Nanobody design against a Rhodobacterales metallopeptidase family protein

The target is a metallopeptidase family protein from Rhodobacterales, and the sequence used here may be just one domain of it. The binder is a nanobody (VHH) of 112 residues.

Target sequence: MRHDDAHFERIARETVEAFPPALLKAAREVSLRVAEWPTPEMMADLDIRDPRDLTGLYEGTPLPEKSFSDPAPWPDTVWLFRQPILAEWRERPGQSLDELIAHVTVHEFAHHFGWSDEEIGRIAPWWE

Starting nanobody: EVQLVESGGGLVQAGGSLRLSCVASGINYNLLFMAWYRQPPGNERDWVATIQRDLLEYADSVKGRFTVSRDNAKNTLYLQMNSLEPEDTATYYCWDFLLLIWGQGTLVTVSS

A model of the two together, with the target as the first chain:
């Protein structure tokens, strides 16, 4: 299946590899994961009722605000959710799946770099 | 639809200066996460500089000679290029991180 997990991961990694060097260095330390659906816990934490509304998720600390007493760094993960992304793609005739994967990837990595949903949404509301 | 349009390129003698502009059009937004790249003739695009909010980073080859600034009221990103060398000859592109879009480029030719 050309829209399988491997395809999503490949497009997402290609997107990250195009980042400027300083961003790329930081982005390579973030775990990139593809899942079919968000978990019930993820949806509850975000107050989301319809899993199709969650195309991606950043889990982690955008700033290294850990005290010297923290025993380990907070793991940073960007999730892409395959079925929600496919559902959004199917609702937009003529939109490239690869472009949508790339935009979801950028959105979630923007959180790692400290950007809020409000800030991101001011720029391109048509792709949120 | 947002578009990035570079301008200000041209022919300049070594040691000279140019100021490039990148105008964002289509929606009113802040130019908070942008980069400059350049593509020398027959070569790949090379990173030049990044601006993220108020943080600026430069490639080693241009540090001290190039300066990035922006004017959010005009939706314009600038690249001030001083002490130009023939090795700076390239098509210069601006790039928006959040939208994943490139401008069309502006050619800079630095002659000896």
């Amino acid at each position: 299946m050309r829209h399988d997990d491997a395809h999503f991961e490949r497009i997402a990694r290609e997107t990250v590899e195009a980042f400027p060097p300083a961003l790329l260095k930081a982005a390579r330390e973030v775990s990139l994961r593809v899942a079919e659906w968000p978990t019930p816990e993820m949806m509850a934490d975000l107050d989301i009722r319809d899993p199709r509304d969650l195309t991606g998720l950043y889990e982690g600390t955008p700033l290294p605000e850990k005290s010297f007493s923290d025993p380990a760094p907070w793991p940073d993960t960007v999730w892409l959710f395959r079925q929600p992304i496919l559902a959004e793609w199917r609702e937009r005739p003529g939109q490239s799946l690869d472009e949508l994967i790339a935009h979801v990837t950028v959105h979630e990595f923007a959180h790692h770099f400290g950007w809020s949903d409000e800030e991101i949404g001011r720029i391109a509301p048509w792709w949120e | 639809e947002v578009q990035l349009v570079e301008s200000g390129g041209g022919l300049v003698q070594a040691g000279g200066s140019l100021r490039l502009s990148c105008v964002a059009s289509g929606i009113n937004y802040n130019l908070l996460f942008m980069a400059w790249y350049r593509q020398p003739p027959g070569n790949e695009r090379d990173w030049v500089a990044t601006i993220q909010r108020d943080l600026l980073e430069y490639a080693d080859s241009v540090k001290g000679r190039f300066t990035v600034s922006r004017d959010n009221a005009k939706n314009t990103l600038y690249l001030q290029m001083n002490s130009l060398e023939p090795e700076d000859t390239a098509t210069y592109y601006c790039w928006d991180f959040l939208l994943l879009i490139w401008g069309q480029g502006t050619l800079v030719t630095v002659s000896s």

The site is a largely nonpolar surface built from helices and loops. Target F19, P20, P21 and L23 form one stretch of it, V106, A110 and F113 lie along a helix, and G114 and W115 occupy the loop leading to E119 and I123. The nanobody meets this surface with all three binding loops, CDR1, CDR2 and CDR3, and with framework W47. Its residues are numbered sequentially, not by an antibody scheme.

Every structure and every effect on binding described here comes from computation, not experiment. Each mutant carries one replacement and is compared with the working design, meaning the best design up to that point.

1. Think of L32A as a predicted upgrade to binding. Binder L32, in CDR1, rests against target W115, and alanine keeps that contact with a much smaller side chain. Nearby, binder Q52 trades its hydrogen bond to the backbone of target F113 for one to W115, while binder Y37 gains a hydrogen bond to the backbone of target A18. Removing bulk may let the binder settle more comfortably around the tryptophan. L32A enters the working design.

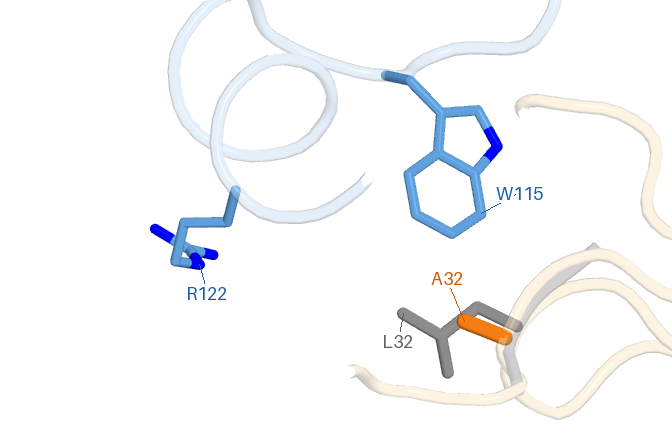
L32A beside target W115 and R122, with the old side chain gray, the new one orange and target residues blue, as in all the close-ups. Only one of the repeated predictions is pictured each time, with dashes for its possible hydrogen bonds; the text counts only contacts that most of the models share.

2. For L99H, the computed call on binding is unfavorable. Binder L99, in CDR3, touches target I123, A124 and W126. Histidine keeps I123 and A124 and adds a hydrogen bond to the I123 backbone, but it loses W126, and binder F97 loses target L23. The new hydrogen bond apparently does not repay the lost nonpolar contact, and leucine stays.

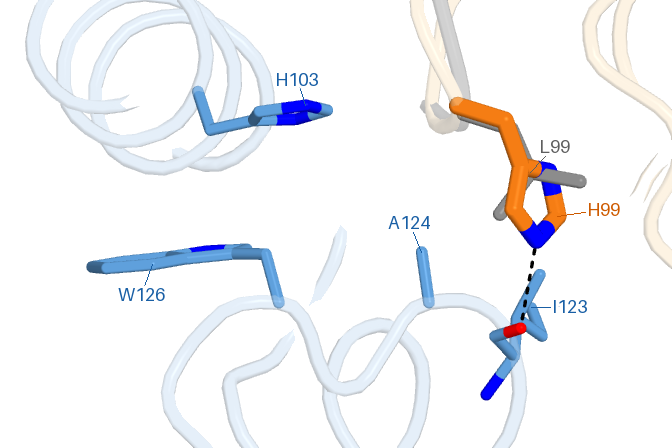
L99H with target H103, I123, A124 and W126.

3. Carrying F97W, the binder is predicted to bind far worse than the working design. Binder F97, in CDR3, sits among target F19, L23, V106, A110 and F113, bridging separate stretches of the target chain. The mutant cannot be placed reliably, so its contacts are unknown. A reasonable inference is that this hydrophobic pocket fits a phenyl ring and has no room for the larger indole. F97 is kept.

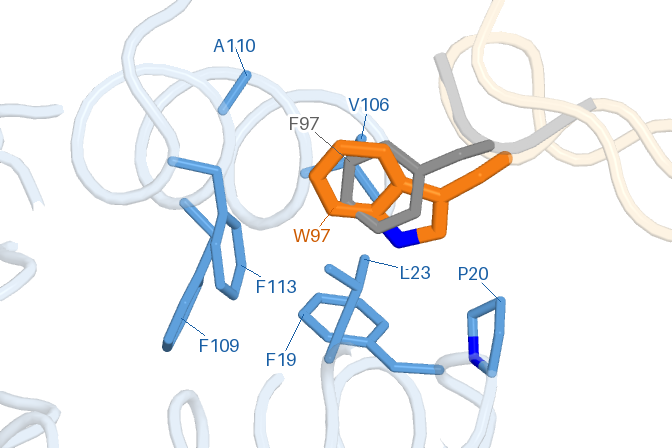
F97W among target F19, P20, L23, V106, F109, A110 and F113.

4. Between the working design and the R53H mutant, the better predicted binder is the working design, by a wide margin. Binder R53, in CDR2, lies against target W115 and forms a salt bridge with E119. The mutant has no dependable modelled position on the target. Histidine is shorter than arginine and mostly uncharged at neutral pH, so it probably cannot maintain the salt bridge. Arginine remains.

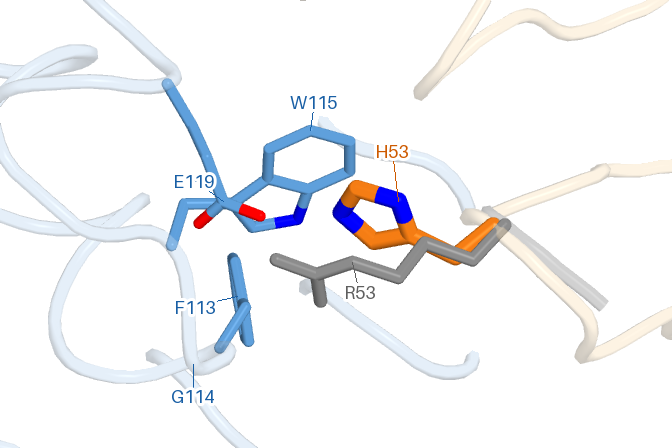
R53H near target F113, G114, W115 and E119, with the mutant laid onto the earlier design's pose.

5. With L98W, predicted binding stays about the same. Binder L98, in CDR3, touches target W115 and I123, and tryptophan extends that reach to V106, A110, I120 and W127. Binder W95 also gains target F19. However, binder F97 loses target L23 and A110, and the hydrogen bond from binder Y37 to target A18 disappears. The large ring seems to win its contacts at the expense of others, and the replacement is not adopted.

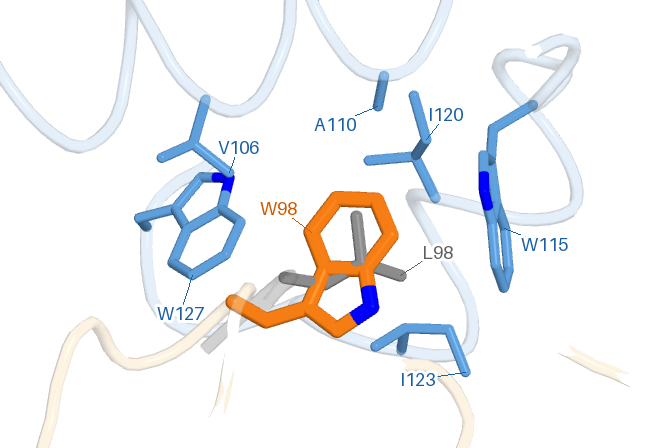
L98W among target V106, A110, W115, I120, I123 and W127.

6. Think of Q52A as a large downgrade to predicted binding. Binder Q52, in CDR2, both touches target W115 and hydrogen bonds to it. Alanine has neither the length nor the polar amide of glutamine, and no trustworthy complex emerges for the mutant. Losing that partner for W115 is a likely cause. The working design keeps Q52.

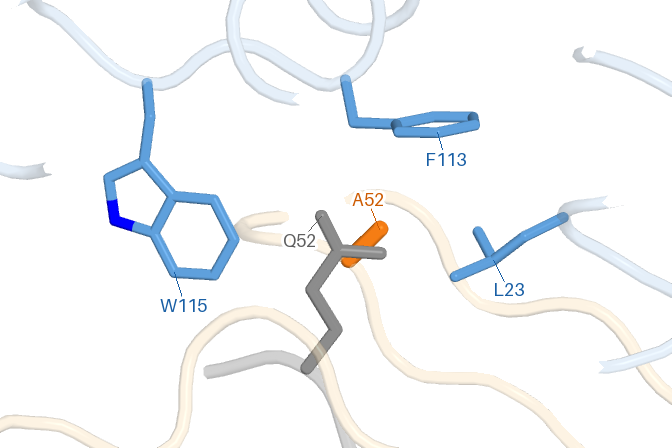
Q52A near target L23, F113 and W115.

7. The verdict on Q52Y is strongly unfavorable for predicted binding. Tyrosine offers bulk and a hydroxyl in place of the amide that bonds to target W115, yet the mutant's placement is too uncertain to interpret. Its rigid ring would hold the polar group in a different spot. Together with the alanine result, this suggests that the position needs a hydrogen-bonding group at the proper reach. Glutamine stays.

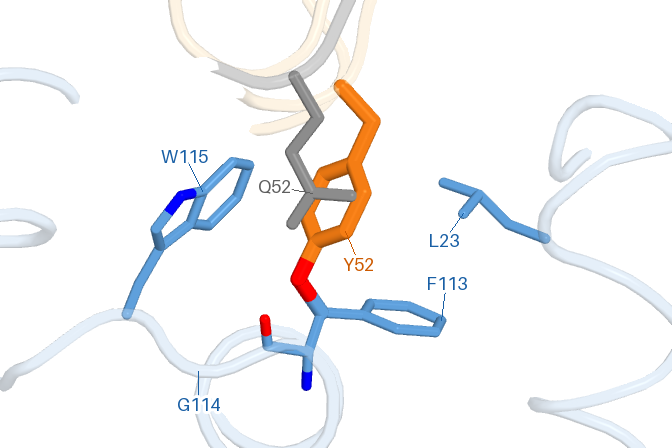
Q52Y near target L23, F113, G114 and W115.

8. Carrying L99G, the binder is expected to bind far worse than the working design. Glycine removes the side chain that meets target I123, A124 and W126, and it also makes the backbone more flexible. No reliable binding arrangement is found. Either lost nonpolar contact or a looser CDR3 could be responsible, and L99 is retained.

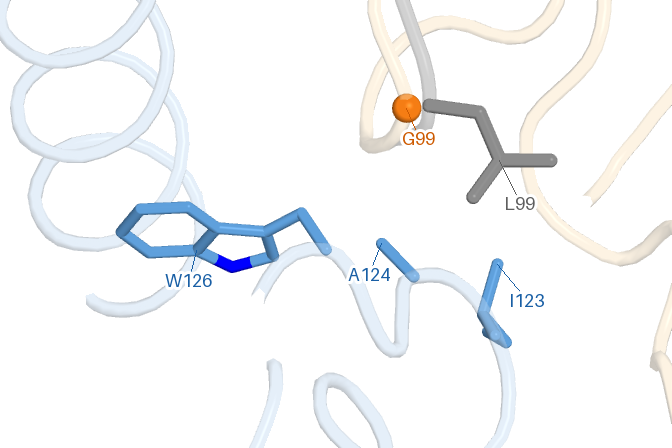
L99G beside target I123, A124 and W126.

9. Of the working design and the R53Y mutant, the prediction heavily favors the working design. Tyrosine could in principle lie against target W115, as arginine does, but it has no positive charge to offer E119. As with histidine, the mutant cannot be positioned with any certainty. Both results point to a need for arginine's charge and reach, so R53 stays.

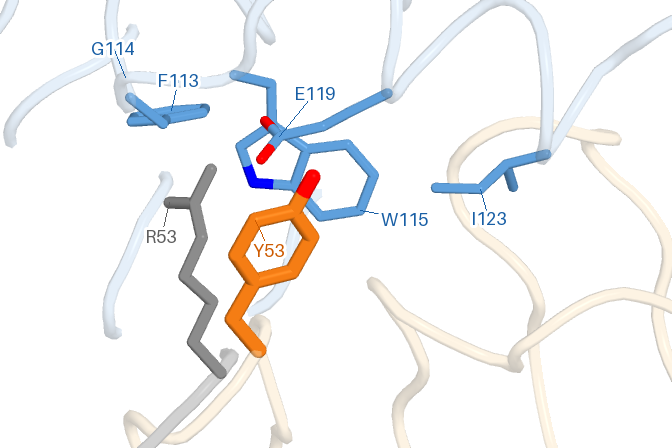
R53Y near target F113, G114, W115, E119 and I123.

10. With F33W, predicted binding deteriorates sharply. Binder F33, in CDR1, nestles against target L23, F113 and W115, a hydrophobic cluster well suited to an aromatic ring. The tryptophan mutant yields no credible complex. As at binder position 97, the likely problem is too large a ring for a space that phenylalanine already fills. The replacement is dropped.

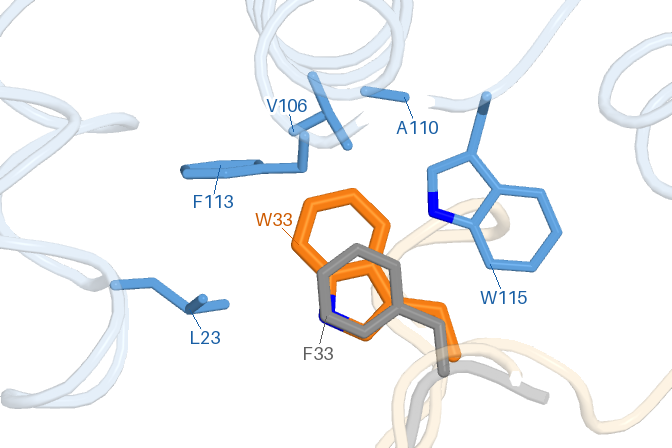
F33W among target L23, V106, A110, F113 and W115.

11. Think of L99D as a severe downgrade to predicted binding. It puts a short, negatively charged side chain where leucine meets target I123, A124 and W126, and the binder's location becomes uncertain. A carboxylate is costly to strip of water against nonpolar residues. Histidine, glycine and aspartate all fall short here, which suggests a preference for a sizeable hydrophobic side chain. Leucine stays.

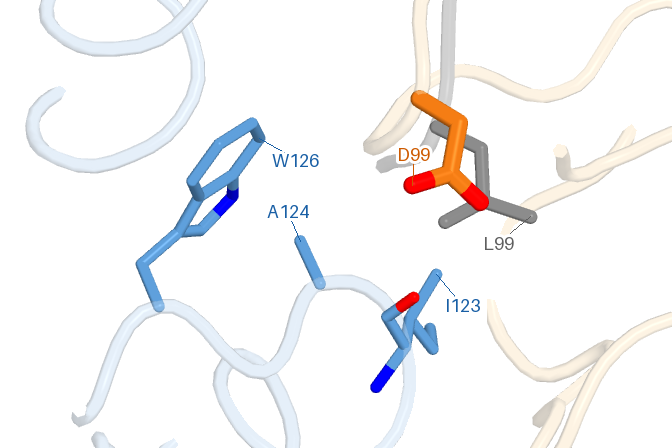
L99D beside target I123, A124 and W126.

12. For L100G, the computed call on binding is strongly unfavorable. Binder L100, in CDR3, lies against target A102, H103 and V106. Glycine has no side chain to cover that patch, and the mutant lacks a reliable modelled position. Exposed hydrophobic surface and added loop flexibility are both plausible causes. L100 is kept.

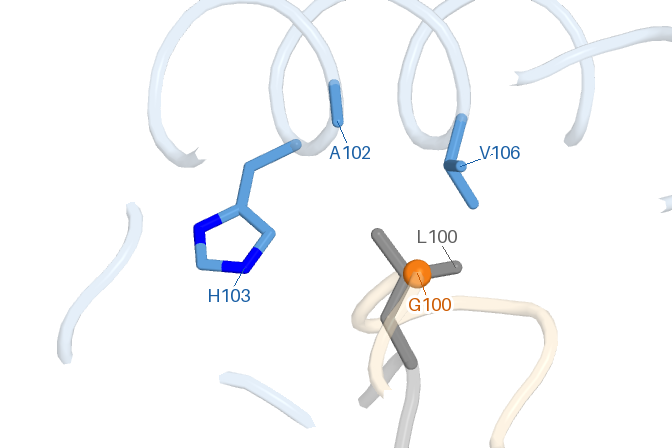
L100G beside target A102, H103 and V106.

13. Carrying L100M, the binder is predicted to bind worse than the working design. Methionine preserves the contacts with target A102 and V106 but loses H103, and binder Y37 loses its hydrogen bond to the target A18 backbone. The setback is milder than with glycine. Nonpolar bulk therefore seems to do part of the job, while branched leucine fits better than a flexible, unbranched chain. The working design is unchanged.

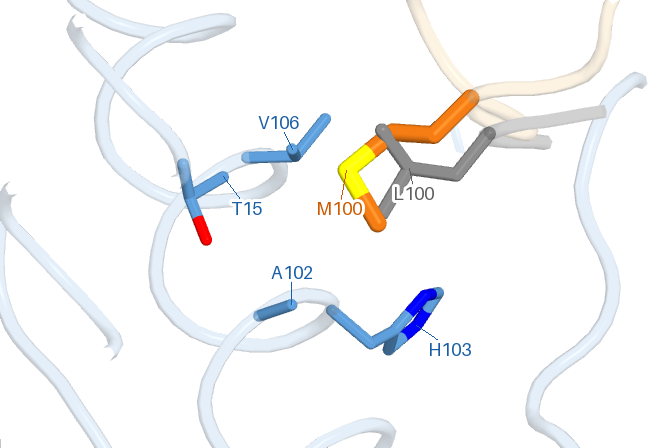
L100M with target T15, A102, H103 and V106.

14. Of the working design and the L98F mutant, the better predicted binder is the mutant. Phenylalanine keeps leucine's contacts with target W115 and I123, adds A110 and I120, and makes a hydrogen bond to H103 through its own backbone. Binder F97 loses target L23 and binder L99 loses A124. Unlike tryptophan at this position, however, phenylalanine leaves binder F97 in contact with target A110. It seems large enough to fill the hydrophobic space with less disturbance to its neighbor. L98F joins L32A in the working design.

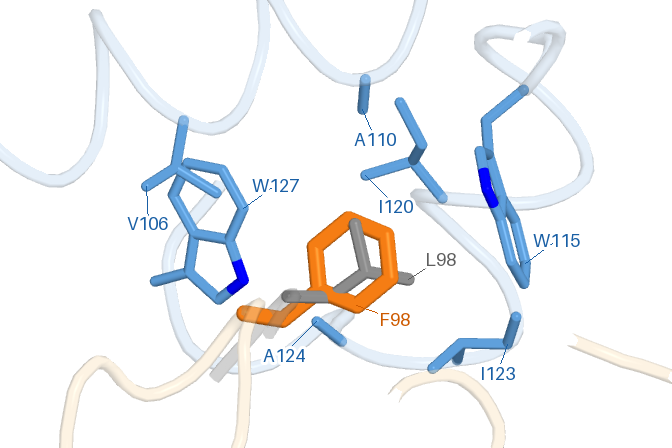
L98F among target V106, A110, W115, I120, I123, A124 and W127.

15. With Q52A, now made alongside F98, predicted binding deteriorates. This time the complex can be interpreted: alanine loses the hydrogen bond to target W115 and only grazes that residue. Binder F33 loses target F113, while binder L55 gains L23. The penalty is smaller than before, possibly because F98 helps hold the interface together, but the direction is the same. Q52 stays.

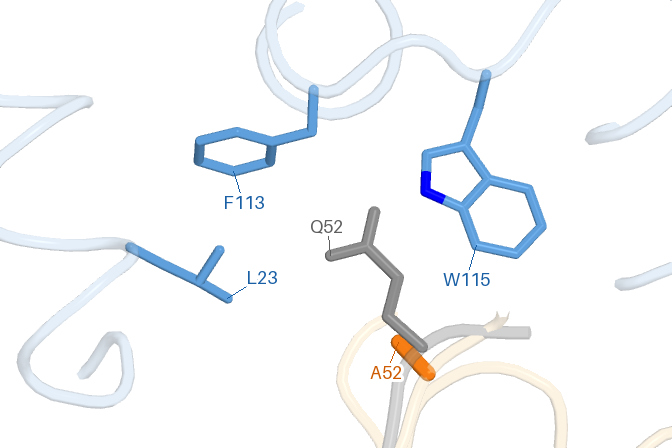
Q52A in the design carrying F98, near target L23, F113 and W115.

16. Think of M34I as an upgrade to predicted binding. Binder position 34, in CDR1, makes no consistent target contact as either methionine or isoleucine. Elsewhere, binder Y29 gains target A124 and binder N30 gains a hydrogen bond to the R122 backbone. Binder Y37 loses its bond to target A18, and binder Q52 loses its packing against W115 but keeps the hydrogen bond. The effect is presumably indirect, with the branched side chain altering how CDR1 is held. M34I is carried forward with L32A and L98F.

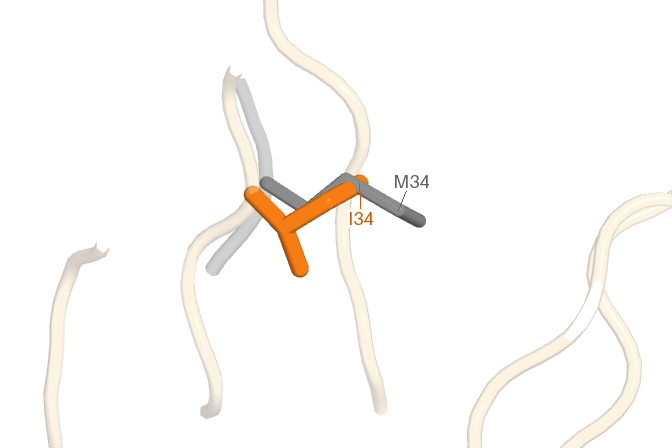
M34I, with no target residue close enough to be drawn.

17. The computed verdict on Q52M is unfavorable for binding. Methionine is about as long as glutamine and touches target L23, F113 and W115, while binder A35 gains target P20. The hydrogen bond to W115, however, is gone. With size roughly matched and nonpolar contact increased, this is the clearest sign that the amide itself matters. Glutamine is retained.

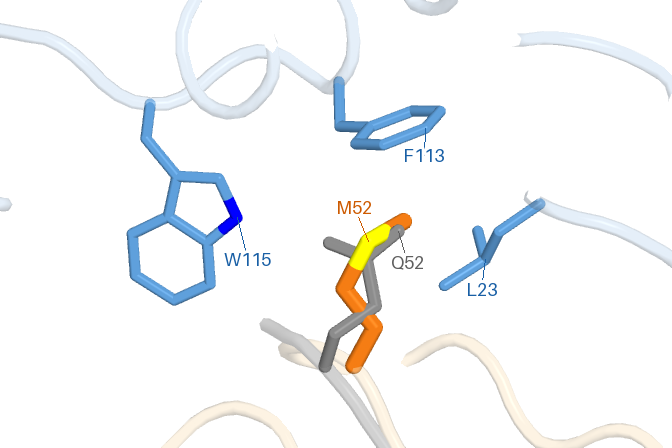
Q52M against target L23, F113 and W115.

18. Carrying D54E, the binder is predicted to bind much like the working design. Binder position 54, in CDR2, has no lasting contact with the target before or after, and the replacement only lengthens an acidic side chain. Binder V2 picks up a contact with target W126, with no evident benefit. D54 stays.

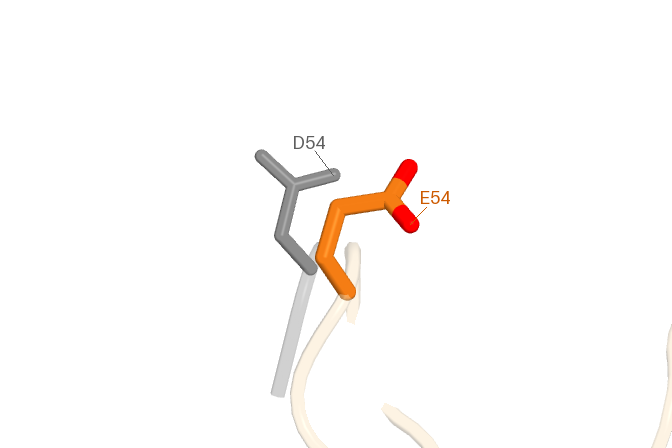
D54E, with no target residue near enough to appear.

19. Between the working design and the Y29L mutant, the better predicted binder is by far the working design. Binder Y29, in CDR1, rests against target I123 and A124, whereas leucine makes no stable contact. Binder N30 loses its hydrogen bond to the target R122 backbone, and binder A32 loses W115 and I123. Binder L31 gains target R122 and binder Y37 regains its bond to A18, but these do not compensate. The tyrosine appears to seat this whole part of CDR1, and it is kept.

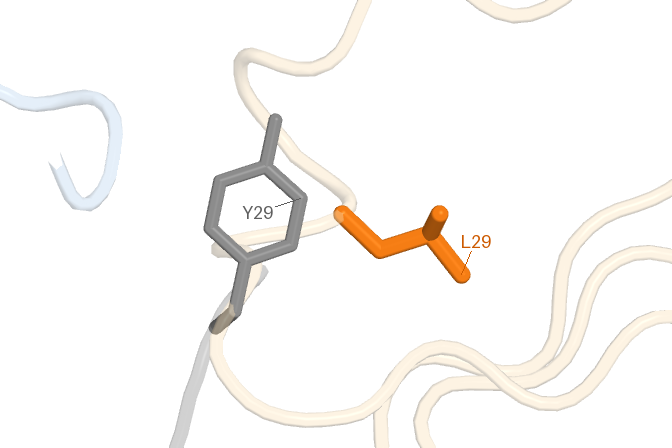
Y29L, with the old binder laid onto the new pose and no target residue close enough to be drawn.

The best design overall carries L32A, M34I and L98F. It is predicted to bind far better than the starting nanobody, and its interface is modelled with confidence.

Final nanobody: EVQLVESGGGLVQAGGSLRLSCVASGINYNLAFIAWYRQPPGNERDWVATIQRDLLEYADSVKGRFTVSRDNAKNTLYLQMNSLEPEDTATYYCWDFFLLIWGQGTLVTVSS

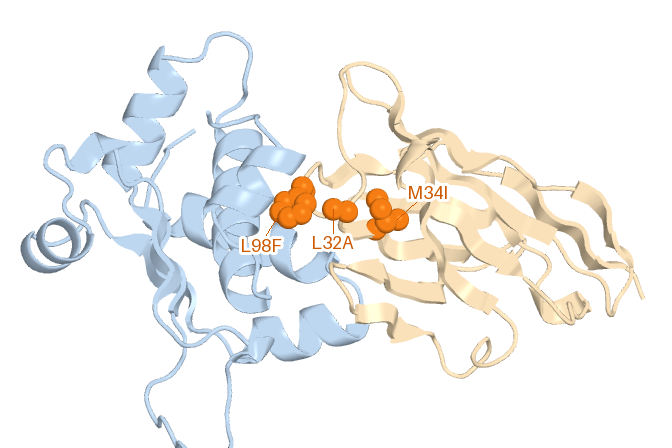
The whole final complex, with the target pale blue, the binder pale orange and the side chains that differ from the start shown as orange spheres.

The predictions favor a hydrophobic center with closely matched ring sizes. Binder F33 covers target L23, F113 and W115, binder F97 meets F19, V106, A110 and F113, and binder F98 reaches V106, A110, W115, I120 and I123. Phenylalanine is preferred at all three positions: tryptophan is heavily penalized at 33 and 97 and brings no gain at 98. Binder W47 and W95 cover the stretch from target F19 to P21, although neither is varied here.

Around target W115, the predictions favor a small residue at binder position 32, glutamine at 52 for its hydrogen bond, and arginine at 53 for its salt bridge with target E119. Toward the edges they favor binder Y29 against target I123 and A124, and binder L100 against T15, A102 and V106. Leucine is also preferred at 99, though that evidence comes from earlier designs and it is not among the final design's main contacts. Isoleucine at 34 appears to help without touching the target.

The predictions argue against glycine at binder positions 99 and 100, polar or charged side chains at 99, leucine at 29, and giving up the polar interactions at 52 and 53. Extra contacts alone are a poor guide, since L98W and Q52M both add them with no predicted gain in binding.